Side-chain swaps in a nanobody designed against FlgB

The target was FlgB, a flagellar basal body rod protein from Rhodanobacteraceae: MDITTEAVRVGLGMAQAQAWAASANIAGVDVPGAKVYRTDFSEALNALDAASRDVAGAGKALSGMSYERITDGIEKDPSRSADQVRLDDQVAQLNIANTTYRTLINGLSRHYALMQLAIKGE

The binder was a nanobody (VHH) of 113 residues, which began as: EVQLVESGGGVVQPGGSLRLSCVASRIISSTDPRAWYRQTPGNQRDWLATIFSGGNAMYADSVKGRFTVSRDNAKNTVYLQMNSLRPEDTALYYCRDIVDNYWGQGTLVTVSS

Folding the sequences together gives this model.
């Protein structure tokens, strides 16, 4: 896979994980004992940063960022209880994540369409 | 106590199909992300696929196009449809609840003539 496709794949993974965490926090608002979630994408962001700098091995770092490793960034947040979750903040995070996902999917589809045109002359 | 139970494994010929199920107990949220793994003796578990509550899924390259994951949130159940099976797909298959890190006991799939 080219580095653009790998970077979009990593971005899709982060967006899906963030959307899930925000949705889970929304569902748990005002529910006693509900878990509160956060996301840590440090490894994925480091791999994307290395790719943007054209560092040797950046392609391998991105290929090694499996969807599993990205979703392992979903963590329980023991520093907050459900009543400390602001609904408006979580809805905004969910909307951003969903918009990011759609933008990346559309970008990947456009990228693939351009590749097919170059191969077939169509 | 076992919180995830896989089933549907068995013996199948190459080119065949199997559908695995993973039922989660009520203690596990029906909207948690779920994943399928497989393991051969002496090796680490290999990640195969992850599915989120809305049905969006991602697959490892080794199974993309042959395996499909789906879920029924009302039954707290996820499925793995395995098509075009190959001898190298022979393994113990596990499901996992990602956020609470629960694992099932596994169901054995053997692909052999």
């Amino acid at each position: 896979m080219d580095i653009t496709t790998e970077a979009v794949r990593v971005g899709l993974g982060m967006a899906q994980a963030q959307a899930w965490a925000a949705s889970a926090n929304i569902a748990g608002v005002d529910v006693p004992g509900a878990k509160v979630y956060r996301t840590d994408f440090s490894e994925a962001l480091n791999a994307l940063d290395a790719a943007s700098r054209d560092v040797a091995g950046a392609g391998k770092a991105l290929s090694g960022m499996s969807y599993e490793r990205i979703t392992d960034g979903i963590e329980k947040d023991p520093s907050r209880s459900a009543d400390q979750v602001r609904l408006d903040d979580q809805v905004a995070q969910l909307n951003i994540a969903n918009t990011t996902y759609r933008t990346l999917i559309n970008g990947l589809s456009r990228h693939y369409a351009l590749m097919q045109l170059a191969i077939k002359g169509e | 106590e076992v919180q995830l139970v896989e089933s549907g494994g068995g013996v199948v010929q190459p080119g065949g199909s199997l559908r695995l199920s993973c039922v989660a107990s009520r203690i596990i949220s029906s909207t948690d992300p779920r994943a399928w793994y497989r393991q051969t003796p002496g090796n680490q578990r290999d990640w195969l696929a992850t599915i989120f509550s809305g049905g969006n899924a991602m697959y490892a390259d080794s199974v993309k196009g042959r395996f499909t994951v789906s879920r029924d949130n009302a039954k707290n159940t996820v499925y793995l449809q395995m098509n075009s099976l190959r001898p190298e797909d022979t393994a113990l298959y596990y499901c996992r609840d990602i956020v609470d890190n629960y694992w099932g006991q596994g169901t054995l799939v053997t692909v052999s003539s």

Residues are numbered sequentially along each chain, not by an antibody scheme. All structures and binding outcomes here came from a model, and none was measured.

The site was mostly helical, with strand and loop residues contributing too. In the starting design, target W20 was surrounded by binder T31 and P33 from CDR1, F52 from CDR2 and V99 from CDR3. Binder W47 and M58 lay against target Y67, and the binder's Y37 hydrogen-bonded to target E68. Salt bridges joined binder R96 to target D72, and binder D100 to target K35 and K76. Each variant was built on, and compared with, the best design so far, called the parent.

1. With P33D applied to the binder, predicted binding went down sharply. The CDR1 proline had rested against target W20, whereas the aspartate variant could not be placed reliably on the target. Proline offers a nonpolar ring and stiffens the backbone, and a charged aspartate probably supplied neither benefit. The starting design remained the parent.

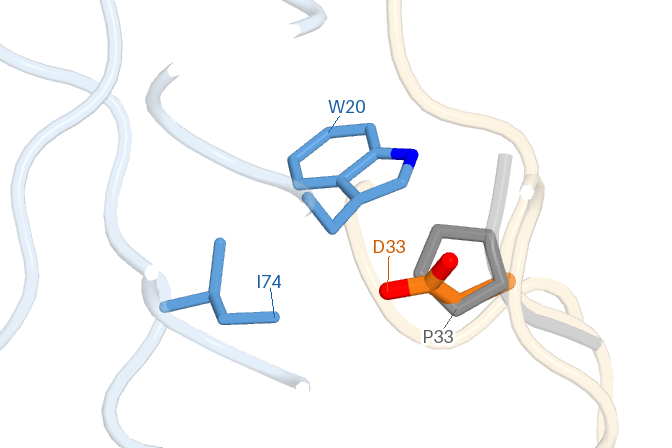
Close-up of P33D laid onto the parent's pose near target W20 and I74, with the old side chain gray, the new one orange and target residues blue. In every panel, a dashed line is a polar contact in that particular model; the discussion ignores those that don't recur across predictions.

2. Against the parent, the variant combining D32S and R96Y lost heavily on predicted affinity. D32 in CDR1 had only grazed target W20, while R96 in CDR3 had formed the salt bridge with target D72. The model found no convincing bound arrangement afterwards. Losing the positive charge was a plausible cause, but the two swaps could not be judged separately, and both were discarded.

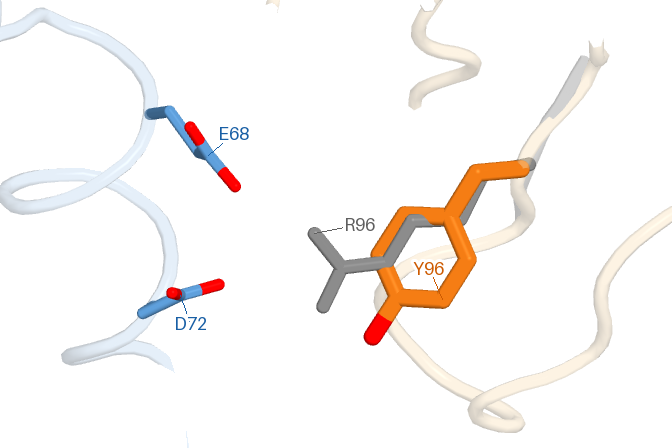
Close-up of R96Y laid onto the parent's pose, with target E68 and D72.

3. The computed affinity of the A57G variant, set against the parent, came out ahead. Neither alanine nor glycine at this CDR2 position made a lasting contact with the target, so contacts did not explain the gain. Glycine allows backbone angles that alanine disfavors, which may have helped the loop settle. A57G was carried forward.

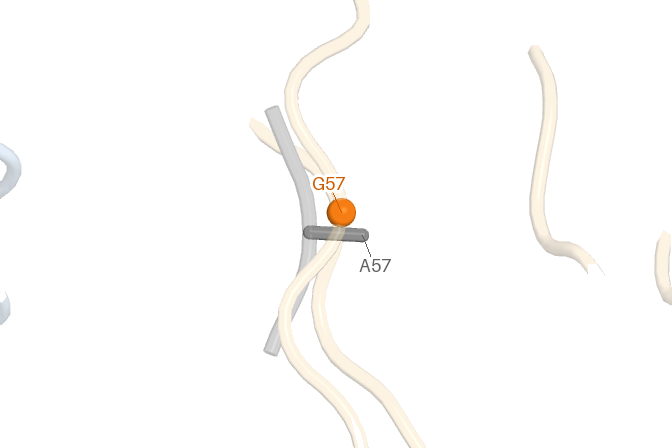
Close-up of A57G, with no target residue near enough to be drawn.

4. When I98Y was introduced, the model predicted much looser binding. The CDR3 isoleucine had only brushed target T71 and D72, yet with tyrosine there was no dependable pose. A light contact need not mean spare room, and the larger ring may have crowded the target helix. I98 stayed.

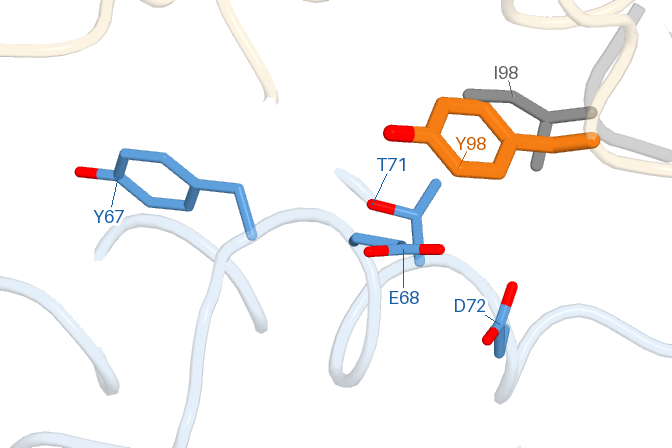
Close-up of I98Y with target Y67, E68, T71 and D72.

5. The S53D variant was a keeper, predicted to bind the target better. The CDR2 serine had been in marginal contact with target W20, and the aspartate had no persistent target partner. No new contact accounted for the result, though a shift in loop shape or overall charge might have. The parent now carried A57G and S53D.

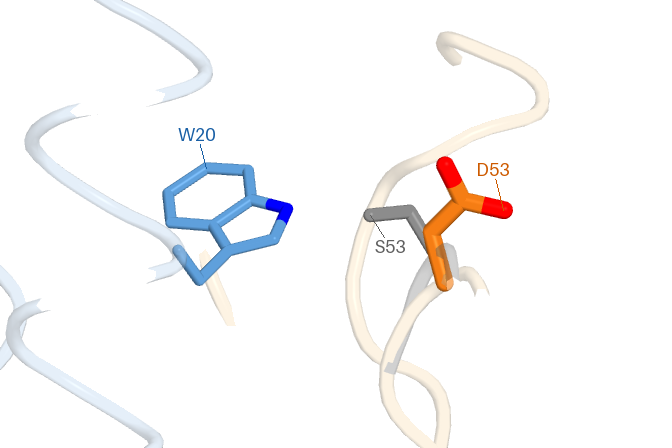
Close-up of S53D with target W20.

6. R96K in the binder was predicted to be on par with the parent. Arginine had bridged to target D72, while lysine held no consistent contact. This suggested that a positive charge near the acidic target residues E68 and D72 could serve even without a fixed ion pair. With nothing gained, R96 was retained.

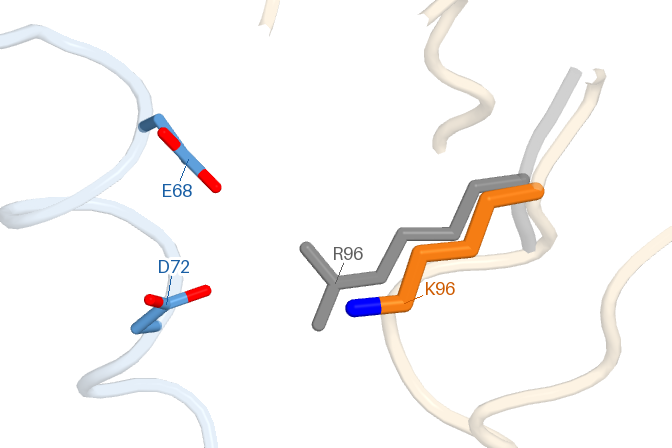
Close-up of R96K with target E68 and D72.

7. With T31A and D100M applied together, predicted binding fell steeply. T31 in CDR1 had made a backbone hydrogen bond to target W20, and D100 in CDR3 had paired with target K76. The variant's placement was uncertain. Methionine cannot form a salt bridge, and alanine, despite keeping the backbone atoms, might have altered how the loop presented them. Either swap could have been responsible, and neither was kept.

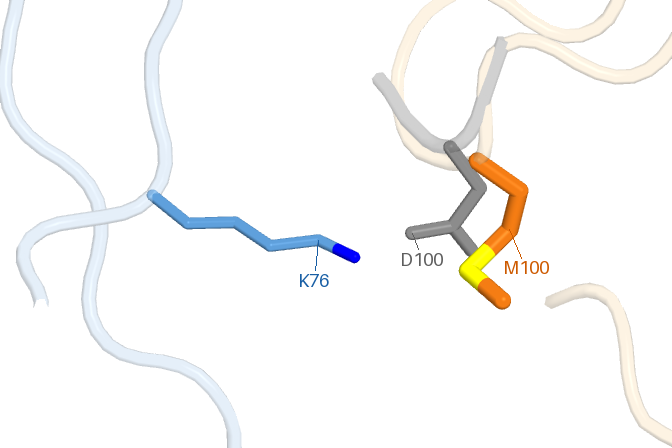
Close-up of D100M laid onto the parent's pose, with target K76.

8. Against the parent, the I98W variant lost by a wide margin on computed affinity. The isoleucine's faint contact with target T71 and D72 gave way to a complex the model could not settle. Tryptophan is bulkier still than tyrosine, and the two results together suggested too little space here for a large aromatic ring. The swap was dropped.

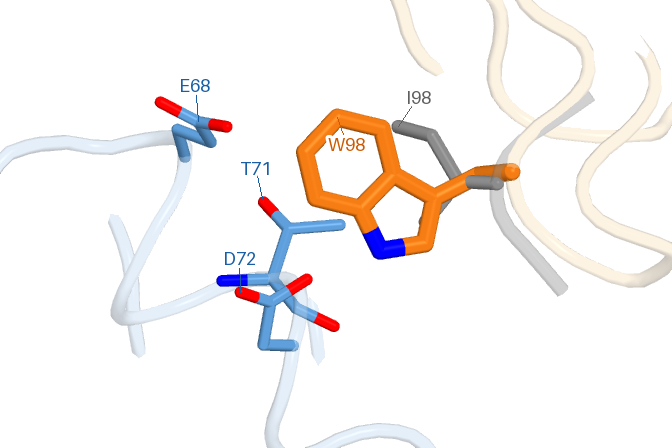
Close-up of I98W with target E68, T71 and D72.

9. The predicted affinity of the R96N variant came out far behind the parent's. Short, neutral asparagine could not reproduce arginine's salt bridge with target D72, and no reliable pose emerged. Since lysine had been tolerated, this single swap supported the inference that the position needed a long, positively charged side chain. R96 stayed.

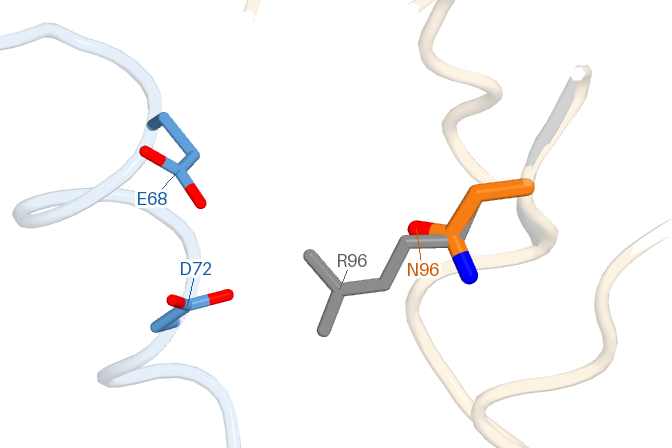
Close-up of R96N laid onto the parent's pose, with target E68 and D72.

10. Introducing P33N gave far looser binding in the model. The parent's proline had lain against target W20, but the variant had no well-defined position on the target. Asparagine resembles aspartate without the charge, so charge alone was unlikely to explain the P33D result. The common factor seemed to be the loss of proline's rigid, nonpolar ring, and P33 was retained.

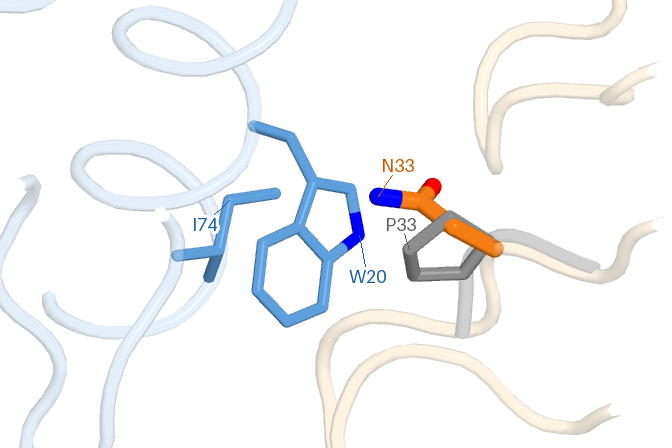
Close-up of P33N laid onto the parent's pose, with target W20 and I74.

11. The F52P variant was one to drop, predicted to bind the target much worse. This CDR2 phenylalanine had spanned target Q16, A17, W20, T71 and I74, and without it the model could not seat the binder with any certainty. Proline probably left much of that surface uncovered, and it may also have distorted the backbone leading into the loop.

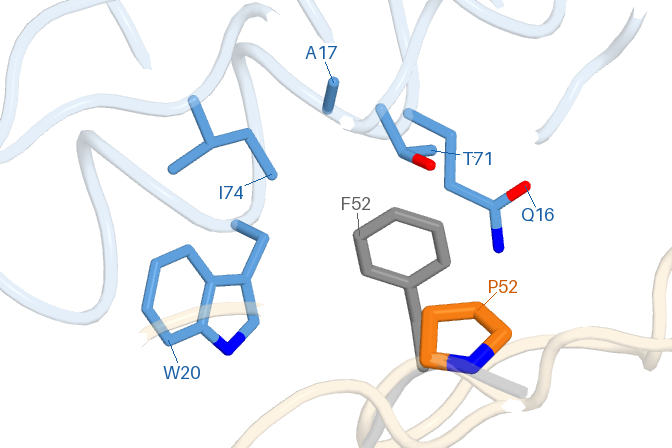
Close-up of F52P laid onto the parent's pose, with target Q16, A17, W20, T71 and I74.

12. D32Y in the binder was expected to roughly match the parent's affinity. Where the CDR1 aspartate had merely skimmed target W20, tyrosine lay against target W20 and Y37 and hydrogen-bonded to the latter. Binder V99 meanwhile gained a contact with target K76 and lost one with target I74. That rearrangement may have offset the ring's contribution, a reminder that added contacts need not improve a design. D32 stayed.

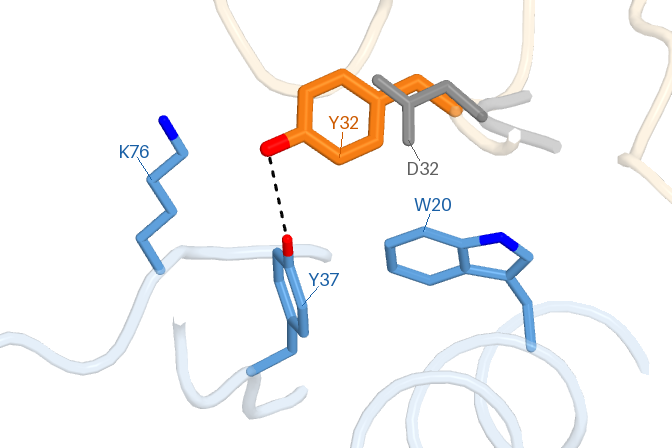
Close-up of D32Y with target W20, Y37 and K76.

13. With V99L applied, predicted binding dropped a long way. The CDR3 valine had nestled among target W20, Y37 and I74, while the leucine variant yielded no trustworthy pose. Both residues are hydrophobic, so shape was the likelier problem: leucine is longer and branches farther from the backbone. The swap was not kept.

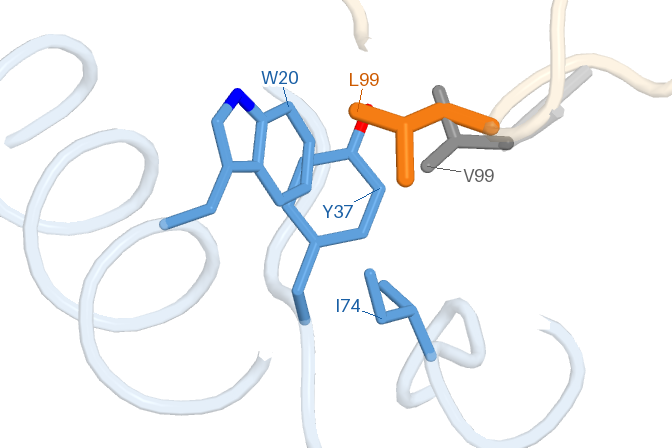
Close-up of V99L laid onto the parent's pose, with target W20, Y37 and I74.

14. Against the parent, the V99W variant lost badly on modelled affinity. Valine's fit against target W20, Y37 and I74 was again replaced by an uncertain placement. Although aromatic neighbors can favor tryptophan, a space that seemed too tight for leucine was unlikely to hold its double ring. V99 stayed.

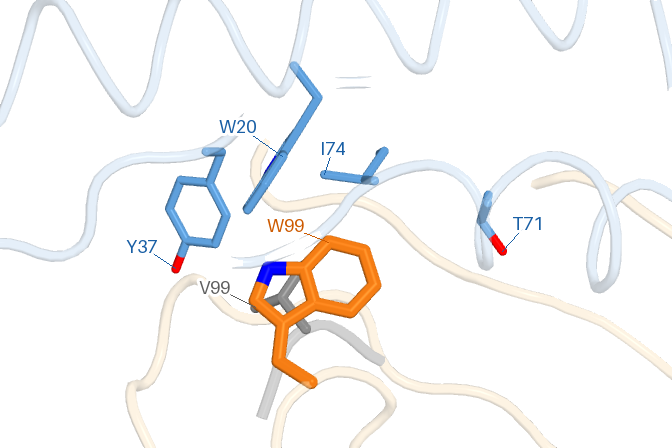
Close-up of V99W with target W20, Y37, T71 and I74.

15. The computed affinity of the variant with P33G and V99I came out far behind. Both original residues had contacted target W20, with V99 also reaching target Y37 and I74, and the variant lacked a credible pose. Glycine removed the proline ring and isoleucine enlarged the valine. The outcome agreed with earlier results at both positions but could not be assigned to either swap, and the parent was unchanged.

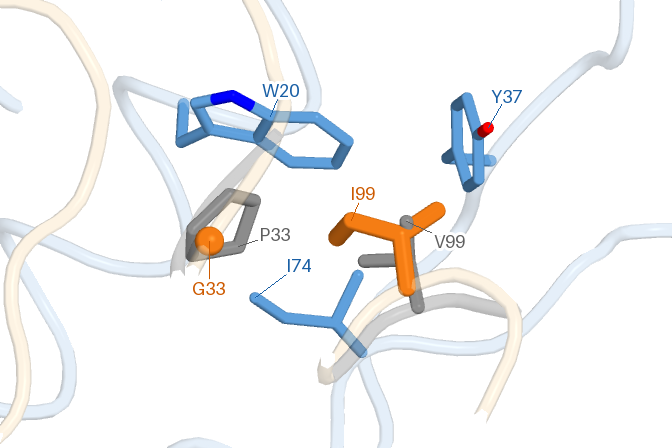
Close-up of V99I and P33G laid onto the parent's pose, with target W20, Y37 and I74.

16. When M58I was introduced, the prediction was looser binding. Methionine and isoleucine at this CDR2 position both leaned on target Y67, so the contacts did not explain the loss. Isoleucine is shorter and branches next to the backbone, and it may have covered the target's ring less well. The swap was discarded.

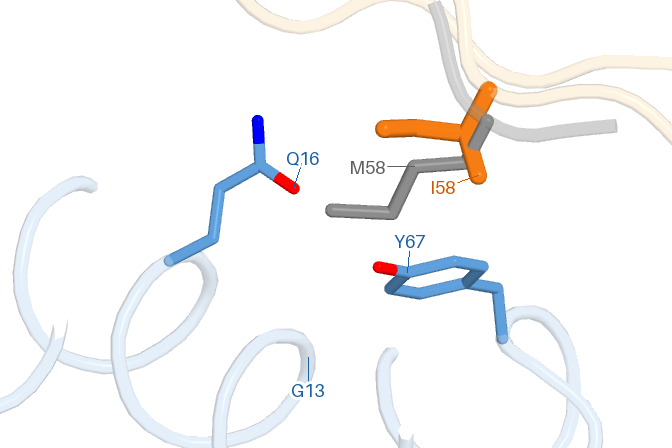
Close-up of M58I with target G13, Q16 and Y67.

17. The variant with F52Y and M58F was a keeper, predicted to bind the target better. In CDR2, Y52 preserved the ring contacts with target Q16, A17 and W20, gave up target I74, and hydrogen-bonded to target T71 where phenylalanine had only pressed against it. F58 held on to target Y67 and extended to target L12 and Q16. Elsewhere, binder N56 gained a hydrogen bond to target Q16, and binder I98 settled against target T71. A hydroxyl suited to threonine and a broader nonpolar face could both have helped, but neither swap was tested alone. Both were carried forward.

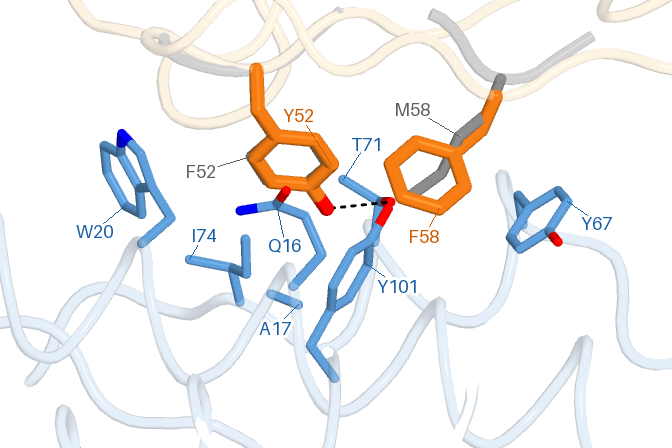
Close-up of F52Y and M58F with target Q16, A17, W20, Y67, T71, I74 and Y101.

The best design overall carried F52Y, S53D, A57G and M58F, all in CDR2. It was predicted to bind far better than the starting design, with a confidently modelled interface in which binder D53 now also lay against target W20.

Its sequence was: EVQLVESGGGVVQPGGSLRLSCVASRIISSTDPRAWYRQTPGNQRDWLATIYDGGNGFYADSVKGRFTVSRDNAKNTVYLQMNSLRPEDTALYYCRDIVDNYWGQGTLVTVSS

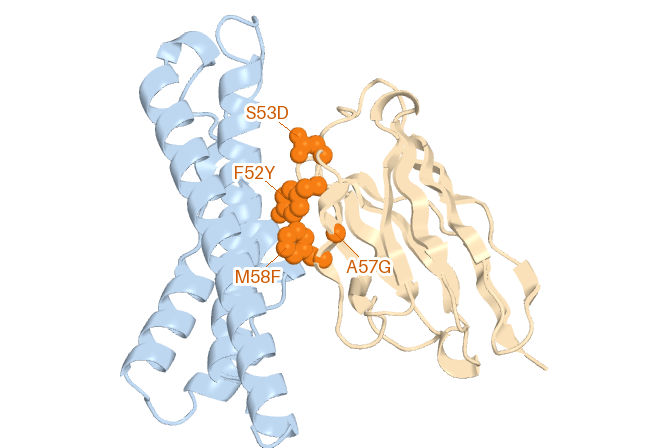
The whole final complex, with the target pale blue, the binder pale orange and the side chains that differ from the start shown as orange spheres.

For this target, the predictions favor a close fit around its W20: proline at binder position 33, a compact valine at 99 and an aromatic ring at 52. They favor tyrosine at 52 together with phenylalanine at 58, one hydrogen-bonding to target T71 and the other covering target L12, Q16 and Y67. Aspartate at binder 53 and glycine at 57 are also preferred, for reasons the contacts leave open.

Binder position 96 appears to need a positive charge, arginine or lysine, near target D72. Binder D100, facing target K35 and K76, and T31, beside target W20, seem worth preserving, though they were only changed together. The binder's framework residues Y37 and W47 met target E68, with W47 also on Y67, but were never varied. The predictions argue against large aromatics at binder 98, anything bigger than valine at 99, replacing the proline at 33, a neutral residue at 96, proline at 52 and isoleucine at 58.